Interviewer: The target is a bacterial MIP18 family-like domain-containing protein, and the binder is a nanobody. Here are the two starting sequences.

Target: MNIKEKIIEEIRKIYDPELPVNIYELGLIYDIQVEEKKAKIKMTLTTPNCPVAESLPKEVKDGAMQVEEIEDVDLELVWDPPWTKDMMSEAAKLELNL

Starting nanobody: QVQLQESGGGLVQPGGSLRLSCAASGSVSRIKWMGWYRQDPGKGRELVALIWSEGRLLYAGSVKGRFTISRDNAKNTVYLEMSSLKPEDTAVYYCNAAVALSGYRYEPFWGQGTQVTVSS

The two are predicted to dock like this:
């Protein structure tokens, strides 16, 4: 597995507090860039008023830091484009019958 | 580590009833939710019903009013009471449990599956 894939696998362990869907399959990760030992991650939340707006990005950052090859993570919480249900993976949509 | 053992599947006529059981063993104190998914051959798994450790329930729209999930905390067992069964309920039913690792991190576990067939 390459470094980006290792980061994705850590993120797949992080779940939405209300749904039985990990945040990668939910479509909350907009971009992952890896250069040398640093990861840059862009992510969003399902709403701007999400009560986990501080804690969930921290979980993503801490998860990416679990990857041995990574020494630093720059996490950016973005709101554009806004998240929609269509951003969920096809598997997640089927699982939840959406 | 959690191990899930399912039972109760079988053949039943349309309109009939069936009860599925799923017993959890191992590191059961950290289970956040348990429940049932089902799968037709060649399709992805579909949520049926879940029960969270705090008692919250979630049902798929297609089974609301016909299926009931419940939990026996002493036995770490969840049950799915299925009634008014239809041919479209035919599937392999998988028990699912999610075990807390930390914060919002969970690891899912799955049973081996039990066949439910609704046919005349």
């Amino acid at each position: 597995m390459n470094i980006k894939e290792k980061i994705i696998e850590e993120i797949r362990k992080i779940y939405d507090p209300e749904l039985p869907v990990n945040i990668y399959e939910l479509g909350l990760i907009y971009d992952i860039q890896v250069e040398e030992k640093k990861a840059k991650i862009k992510m969003t939340l399902t709403t701007p008023n999400c009560p986990v707006a501080e804690s969930l990005p921290k979980e993503v950052k801490d998860g990416a830091m679990q990857v041995e090859e990574i020494e630093d993570v720059d996490l950016e919480l973005v709101w554009d484009p806004p998240w929609t249900k269509d951003m969920m993976s096809e598997a997640a949509k089927l699982e939840l019958n959406l | 580590q959690v191990q899930l053992q399912e039972s109760g599947g079988g053949l039943v006529q349309p309109g009939g009833s069936l009860r599925l059981s799923c017993a959890a063993s191992g590191s059961v104190s950290r289970i956040k939710w348990m429940g049932w998914y089902r799968q037709d051959p060649g399709k992805g798994r579909e949520l049926v019903a879940l029960i969270w450790s705090e008692g919250r329930l979630l049902y798929a729209g297609s089974v609301k009013g016909r299926f009931t999930i419940s939990r026996d905390n002493a036995k770490n067992t969840v049950y799915l009471e299925m009634s008014s069964l239809k041919p479209e309920d035919t599937a392999v039913y998988y028990c699912n449990a999610a075990v807390a690792l930390s914060g919002y991190r969970y690891e899912p576990f799955w049973g081996q599956g039990t066949q439910v067939t609704v046919s005349s």

Every structure here is computed rather than measured, and so is every binding effect we discuss: each is a prediction, not an observation. Counting straight along the nanobody chain, position 104 is a tyrosine in CDR3. Would Y104F be a step backward for this binder?

Designer: No, the prediction is more like standing still, so Y104 stays in the parent sequence. The tyrosine sits against the target's P17, V52, S55, L56 and E59, hydrogen-bonds to S55, and pairs backbone to backbone with Y15. Phenylalanine keeps the backbone pairing and most of the packing, but gives up the S55 hydrogen bond and the contact with P17. My inference is that the nonpolar bulk here counts for more than the hydroxyl.

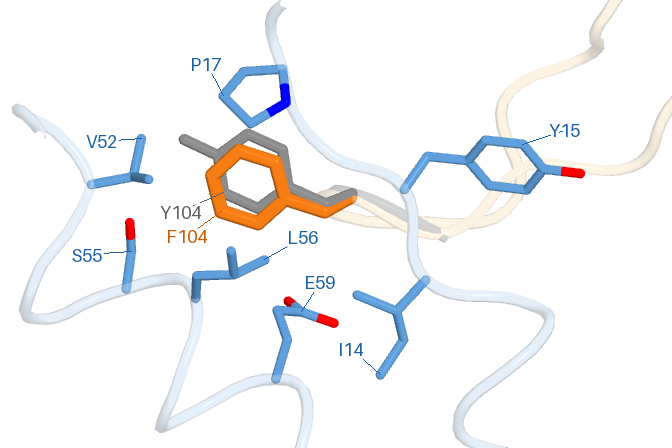
Close-up of Y104F, with the old side chain in gray, the new one in orange and the target's I14, Y15, P17, V52, S55, L56 and E59 in blue. Only one of the repeated predictions is pictured each time, with dashes for its possible hydrogen bonds; the text goes by what most predictions agree on, which may be fewer bonds.

Interviewer: Next is L58M, in CDR2. How should that variant be ranked against the parent sequence in binding the target?

Designer: Above it, by prediction, so M58 is carried forward. The original leucine only grazes the target's P20, whereas the methionine rests firmly against it. A likely reason is that methionine is longer and more flexible while still being nonpolar, which suits contact with a proline.

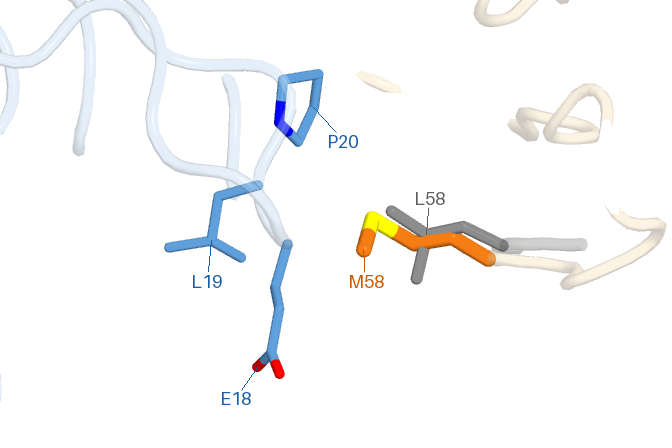
Close-up of L58M beside the target's E18, L19 and P20.

Interviewer: Now R105Y, in CDR3. If it went into the binder, would the complex with the target be more or less stable?

Designer: Much less stable, according to the prediction, and R105 stays. In the starting design, this arginine forms a salt bridge with the target's E10 and also lies along K13, even though the two carry like charges. With tyrosine, the model doesn't settle on a reliable arrangement, so there are no new contacts to read. The plausible cost is the positive charge: tyrosine can't replace a salt bridge to a glutamate.

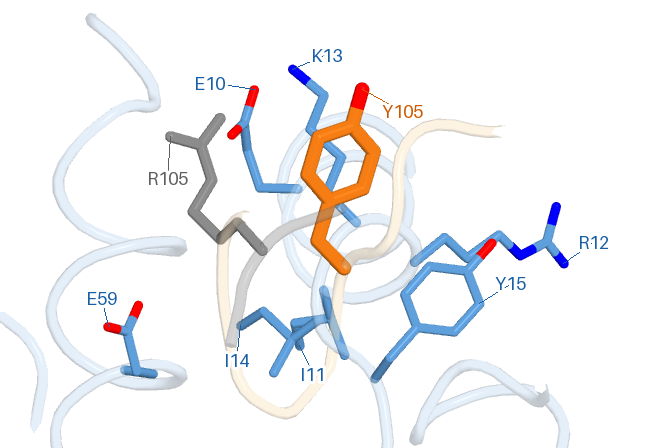
Close-up of R105Y, with the variant laid onto the earlier design's pose, near the target's E10, I11, R12, K13, I14, Y15 and E59.

Interviewer: Back to CDR2 for L50N. How does that variant stack up against the parent sequence on binding?

Designer: Behind it, in the prediction, so L50 remains. Both the leucine and the asparagine lie against the target's P20, but the surroundings change. The binder's M58 loses its own contact with P20, and R56 comes away from E18 while gaining a hydrogen bond to the backbone of P17. I'd infer that a polar amide is a poorer partner for proline than leucine's nonpolar side chain.

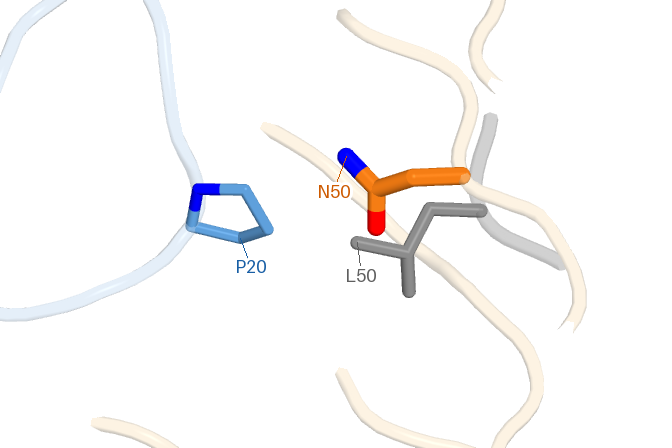
Close-up of L50N beside the target's P20.

Interviewer: W52H is also in CDR2. Can you tell me whether it improves or worsens binding to the target?

Designer: It worsens it, and the predicted drop is large. W52 stays. The tryptophan covers the target's P20 in the starting design. With histidine, the predicted complex is too uncertain to show what replaces that contact. Histidine is smaller and more polar, so it probably offers P20 too little nonpolar surface.

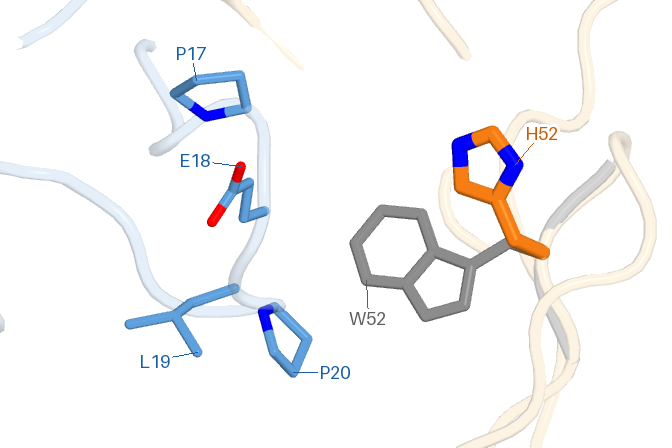
Close-up of W52H, with the variant laid onto the earlier design's pose, near the target's P17, E18, L19 and P20.

Interviewer: Position 50 again, this time with an aromatic residue. Would L50Y be a step backward for this binder?

Designer: Yes, a large one by prediction, and the parent sequence keeps L50. The leucine's contact is with the target's P20, and no trustworthy placement emerges for the tyrosine. Tyrosine is considerably bulkier and brings a polar hydroxyl, so it may simply not fit in leucine's place. Without a dependable structure, that remains a guess.

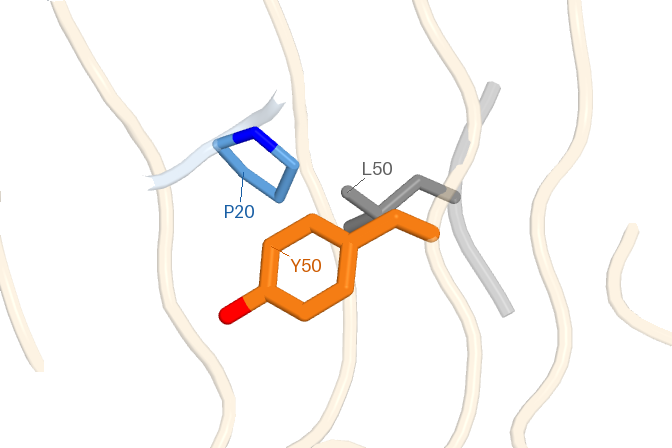
Close-up of L50Y beside the target's P20.

Interviewer: Then W52M, which swaps the tryptophan for something nonpolar but not aromatic. How should it be ranked against the parent sequence?

Designer: Far below it, on the predicted binding, so W52 is retained. Here too the modelled complex is unreliable, and the tryptophan's contact with the target's P20 can't be shown to survive in any form. Methionine is nonpolar, so polarity can't be the whole problem. What histidine and methionine share is the loss of tryptophan's broad aromatic surface, and that is the likelier explanation.

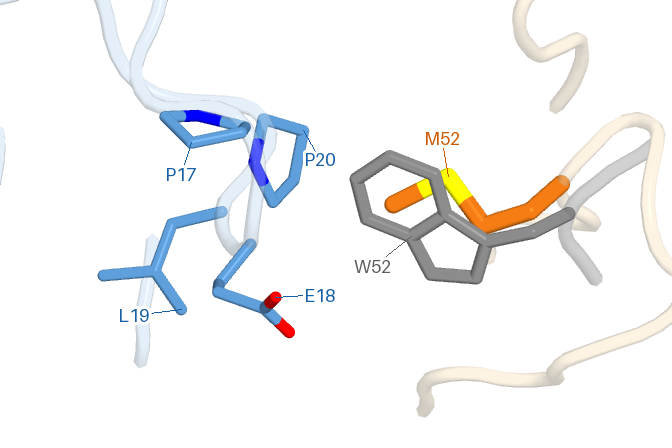
Close-up of W52M near the target's P17, E18, L19 and P20.

Interviewer: S102G is in CDR3. If it went into the binder, would the complex be more or less stable?

Designer: More stable, the prediction says, so G102 joins M58 in the parent sequence. The contacts don't explain it. The serine has only a glancing contact with the target's E59, and the glycine has no lasting contact at all. Elsewhere, the binder's R56 stops resting against E18, which would hardly be expected to help. I'd take the gain as predicted and leave its cause open.

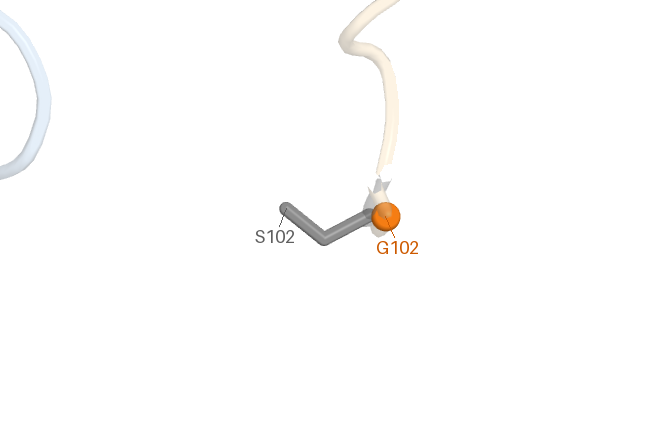
Close-up of S102G, where no target residue is close enough to be drawn.

Interviewer: Staying in CDR3, how does the Y106R variant stack up against the parent sequence on binding?

Designer: Ahead of it, in the prediction, and R106 is carried forward. The tyrosine pairs backbone to backbone with the target's K13 and lies against Y15. The arginine does both as well, so the local contacts don't separate the two. The visible gains are elsewhere in the binder: E46 forms a hydrogen bond to N97, and W52 reaches L19. Those may contribute, but how arginine would bring them about isn't clear.

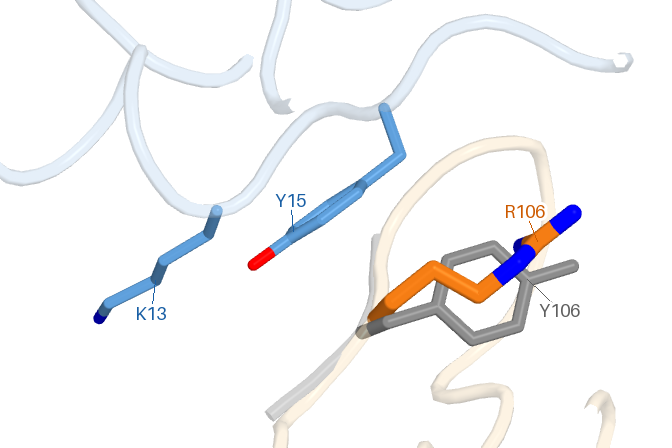
Close-up of Y106R beside the target's K13 and Y15.

Interviewer: Position 58 comes up again, now with a charge. Can you tell me whether M58K improves or worsens binding to the target?

Designer: It worsens it, by a large predicted margin, so M58 stays. The methionine's contact with the target's P20 disappears, and the lysine finds no lasting partner on the target. The binder's W52 also comes away from L19. Lysine has the length to reach, so the likely trouble is its charge, which gains nothing from a nonpolar proline.

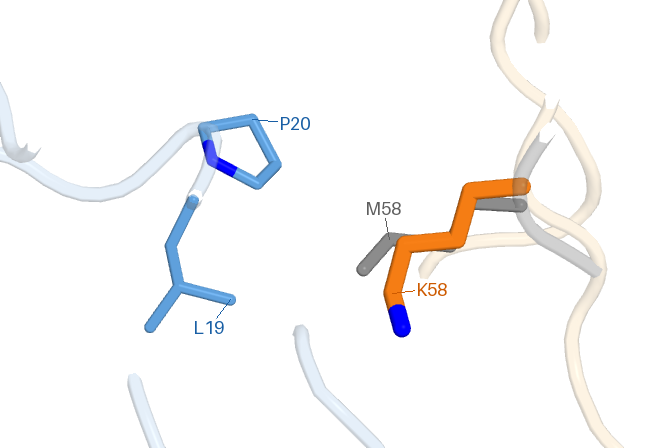
Close-up of M58K beside the target's L19 and P20.

Interviewer: And R106D, at the recently changed CDR3 position. Would that be a step backward for this binder?

Designer: Yes, the prediction has it as a big one, and R106 is kept. The arginine pairs through its backbone with the target's K13 and lies against Y15. With aspartate, the model gives no dependable picture of the interface. Tyrosine and arginine both have enough side chain to cover Y15, while aspartate is short, so lost coverage is a reasonable inference.

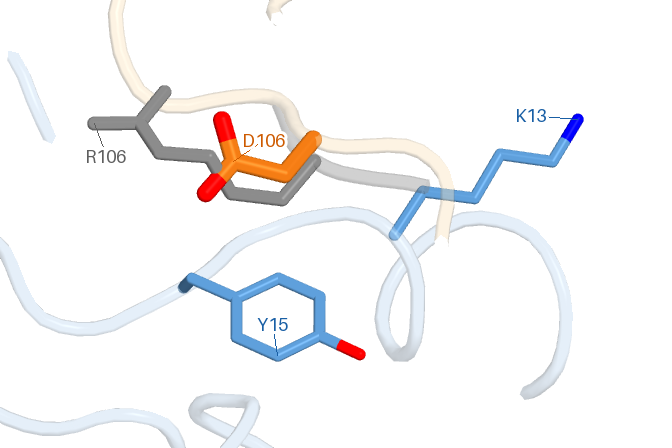
Close-up of R106D beside the target's K13 and Y15.

Interviewer: Let's return to position 105 with R105I. How should this variant be ranked against the parent sequence?

Designer: Far below it, by prediction, so R105 remains. In the current parent, the arginine's only listed contact is an uneasy one, close to the like-charged K13 of the target. Isoleucine seems to do more: it pairs by backbone with Y15 and packs against Y15 and P17.

But the whole pose shifts. G102, Y104 and R106 pick up polar contacts with S55, E59 and E10 respectively, while W33 leaves Y15, W52 leaves L19 and E46 loses its hydrogen bond to N97. The new contacts evidently don't compensate in the prediction. Losing the positive charge at 105 is a possible cause, as it was with tyrosine.

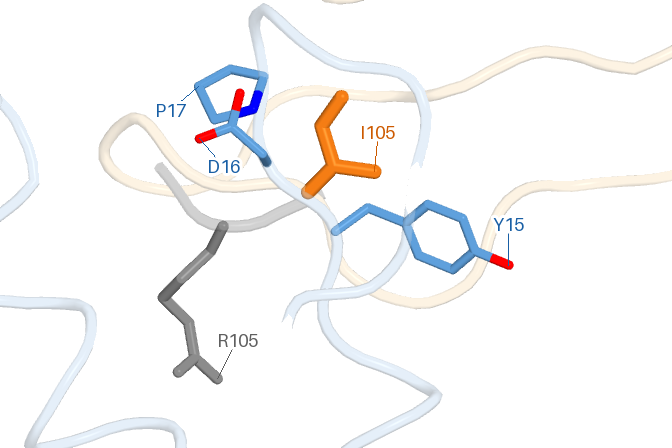
Close-up of R105I, with the old binder laid onto the new pose, near the target's Y15, D16 and P17.

Interviewer: What about a change at 105 that keeps the charge, R105K? Would the complex be more or less stable?

Designer: About equally stable, as predicted, so the parent sequence is unchanged. The lysine makes only light contact with the target's K13, I14 and E59, and the binder's E46 loses its hydrogen bond to N97. Even so, the predicted binding holds. That fits the idea that a positive charge is what this position needs, perhaps because the acidic E10 and E59 are nearby.

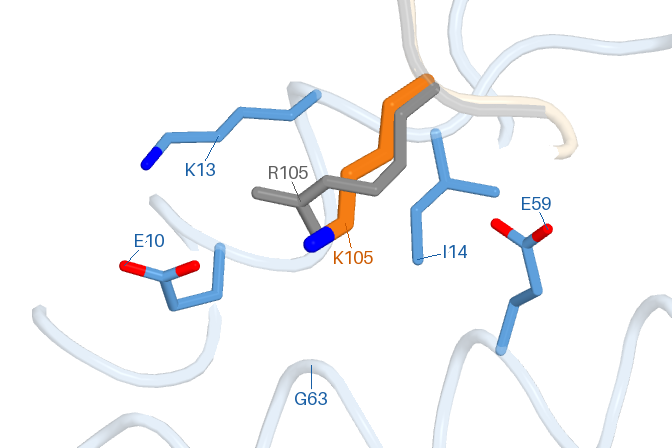
Close-up of R105K near the target's E10, K13, I14, E59 and G63.

Interviewer: W52H appears once more, now in the updated parent sequence. How does it stack up this time?

Designer: Well behind, again by prediction, and W52 stays. In this background, the tryptophan lies against the target's E18 and L19. This time the histidine can be placed, and it only brushes E18, with the L19 contact gone. The inference from the earlier round still fits: histidine has too little nonpolar surface to do tryptophan's job.

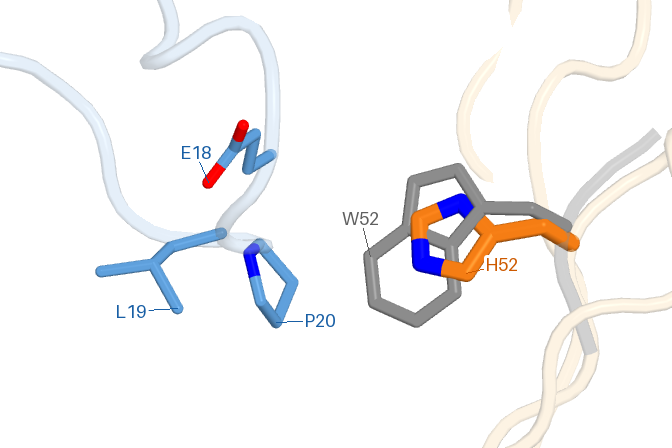
Close-up of W52H beside the target's E18, L19 and P20.

Interviewer: One more at 105, then: R105P. Does it improve or worsen binding to the target?

Designer: It worsens it, and the predicted loss is large, so R105 is retained. Proline pairs by backbone with the target's Y15 and packs against Y15, D16 and P17. Around it, L47 reaches L96, Y104 reaches I14, and R106 forms a salt bridge with E59.

Against that, Y104 loses its backbone pairing with Y15, W52 leaves L19, and E46 lets go of N97. Like tyrosine and isoleucine, proline is uncharged, so the missing positive charge is again the simplest inference.

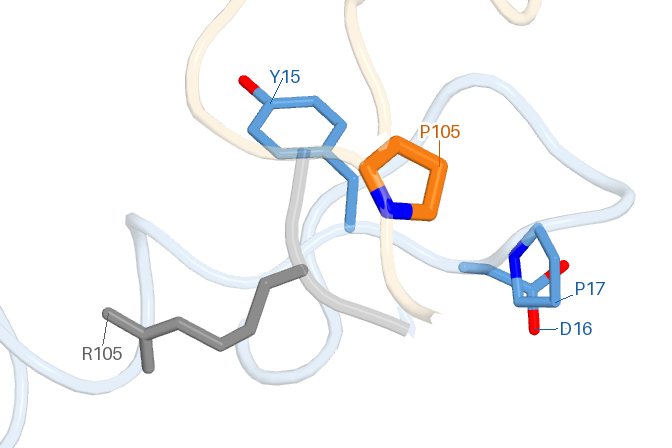
Close-up of R105P, with the old binder laid onto the new pose, near the target's Y15, D16 and P17.

Interviewer: Position 104 was tested with phenylalanine. Would Y104L, which drops the ring altogether, be a step backward?

Designer: No, it's predicted to hold level, and Y104 stays in the parent sequence. Leucine keeps the backbone pairing with the target's Y15 and the packing against P17, V52 and L56. It loses the side-chain contacts with S55 and E59, though its backbone now hydrogen-bonds to E59. The binder's E46 also loses its bond to N97. Together with phenylalanine's result, this suggests that a sizeable nonpolar side chain is enough, with neither the hydroxyl nor the ring essential.

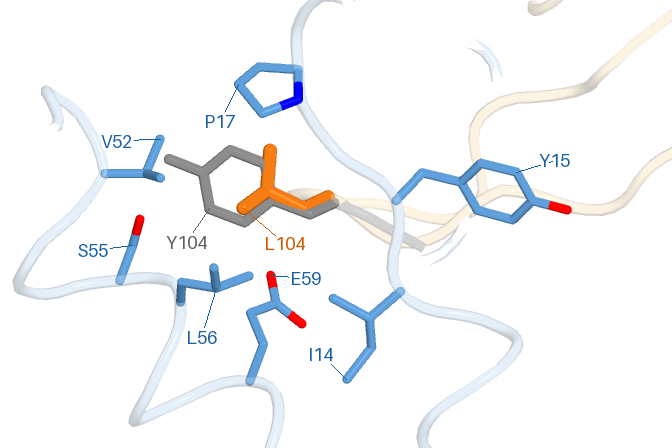
Close-up of Y104L near the target's I14, Y15, P17, V52, S55, L56 and E59.

Interviewer: W33Q is the first mutation in CDR1. How should it be ranked against the parent sequence?

Designer: Far below it, in predicted binding, so W33 stays. The tryptophan spans the target's Y15 and P20. Glutamine loses Y15 and barely reaches P20, and the binder's W52 comes off L19 as well. The probable reason is that a smaller, polar side chain can't replace a large aromatic one between a tyrosine and a proline.

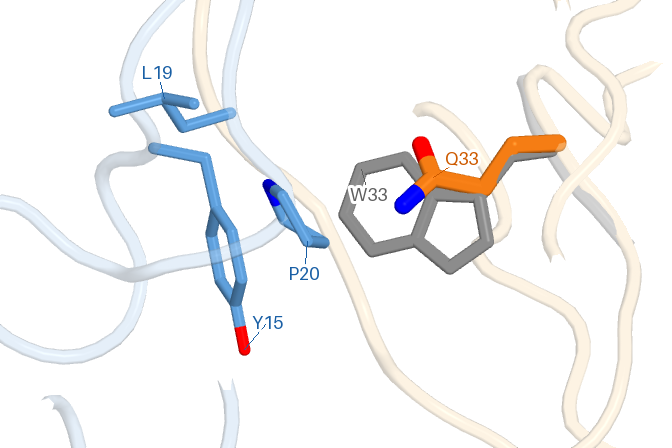
Close-up of W33Q near the target's Y15, L19 and P20.

Interviewer: And G103L, in CDR3? Would the complex be more or less stable?

Designer: About equally stable, the prediction suggests, so G103 stays. The glycine has only a faint contact with the target's E59, and the leucine has no lasting one. E46 loses its hydrogen bond to N97 here too. With so little contact at 103 either way, a flat result is unsurprising.

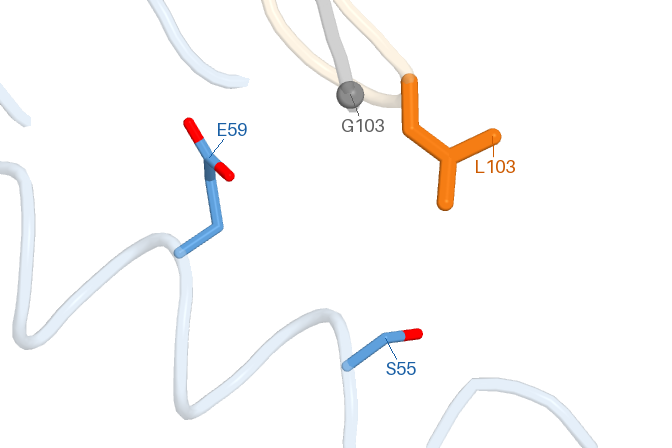
Close-up of G103L near the target's S55 and E59.

Interviewer: So which sequence stands as the overall best?

Designer: The parent sequence as it now is, the starting nanobody with L58M/S102G/Y106R. It is predicted to bind far better than the start, though whether it really binds is unknown.

Best design: QVQLQESGGGLVQPGGSLRLSCAASGSVSRIKWMGWYRQDPGKGRELVALIWSEGRLMYAGSVKGRFTISRDNAKNTVYLEMSSLKPEDTAVYYCNAAVALGGYRREPFWGQGTQVTVSS

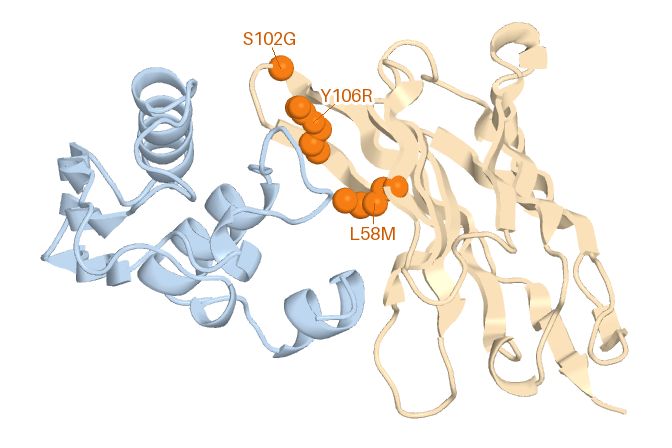
The whole complex of the best design, with the target in pale blue, the nanobody in pale orange and the side chains that differ from the start shown as orange spheres.

Interviewer: What does this target want from a binder, then?

Designer: The predictions favor a nonpolar surface over the target's loop from Y15 to P20. W33 and W52 supply much of it and should stay large and aromatic: glutamine at 33, and histidine or methionine at 52, are all predicted to cost a great deal. Position 50 favors leucine over polar asparagine or bulky tyrosine. Position 58 favors a long, nonpolar methionine and disfavors lysine's charge.

In CDR3, position 105 favors a positive charge. Arginine and lysine come out level, while tyrosine, isoleucine and proline all fall far behind, even when they add contacts. Position 106 favors a side chain long enough to cover Y15, with arginine ahead of tyrosine and aspartate to be avoided. Position 104 needs nonpolar bulk and tolerates tyrosine, phenylalanine or leucine. Glycine is favored at 102 for reasons the contacts don't show, and 103 seems indifferent to leucine.

The backbone pairings of L47 with E95, Y104 with Y15 and R106 with K13 look worth preserving, although no mutation tests them in isolation. The hydrogen bond from E46 to N97 seems less critical, since it disappears in several variants predicted to bind as well as the parent. The broader lesson is to protect the well-placed nonpolar contacts first, and not to assume that a variant with more contacts is a better one.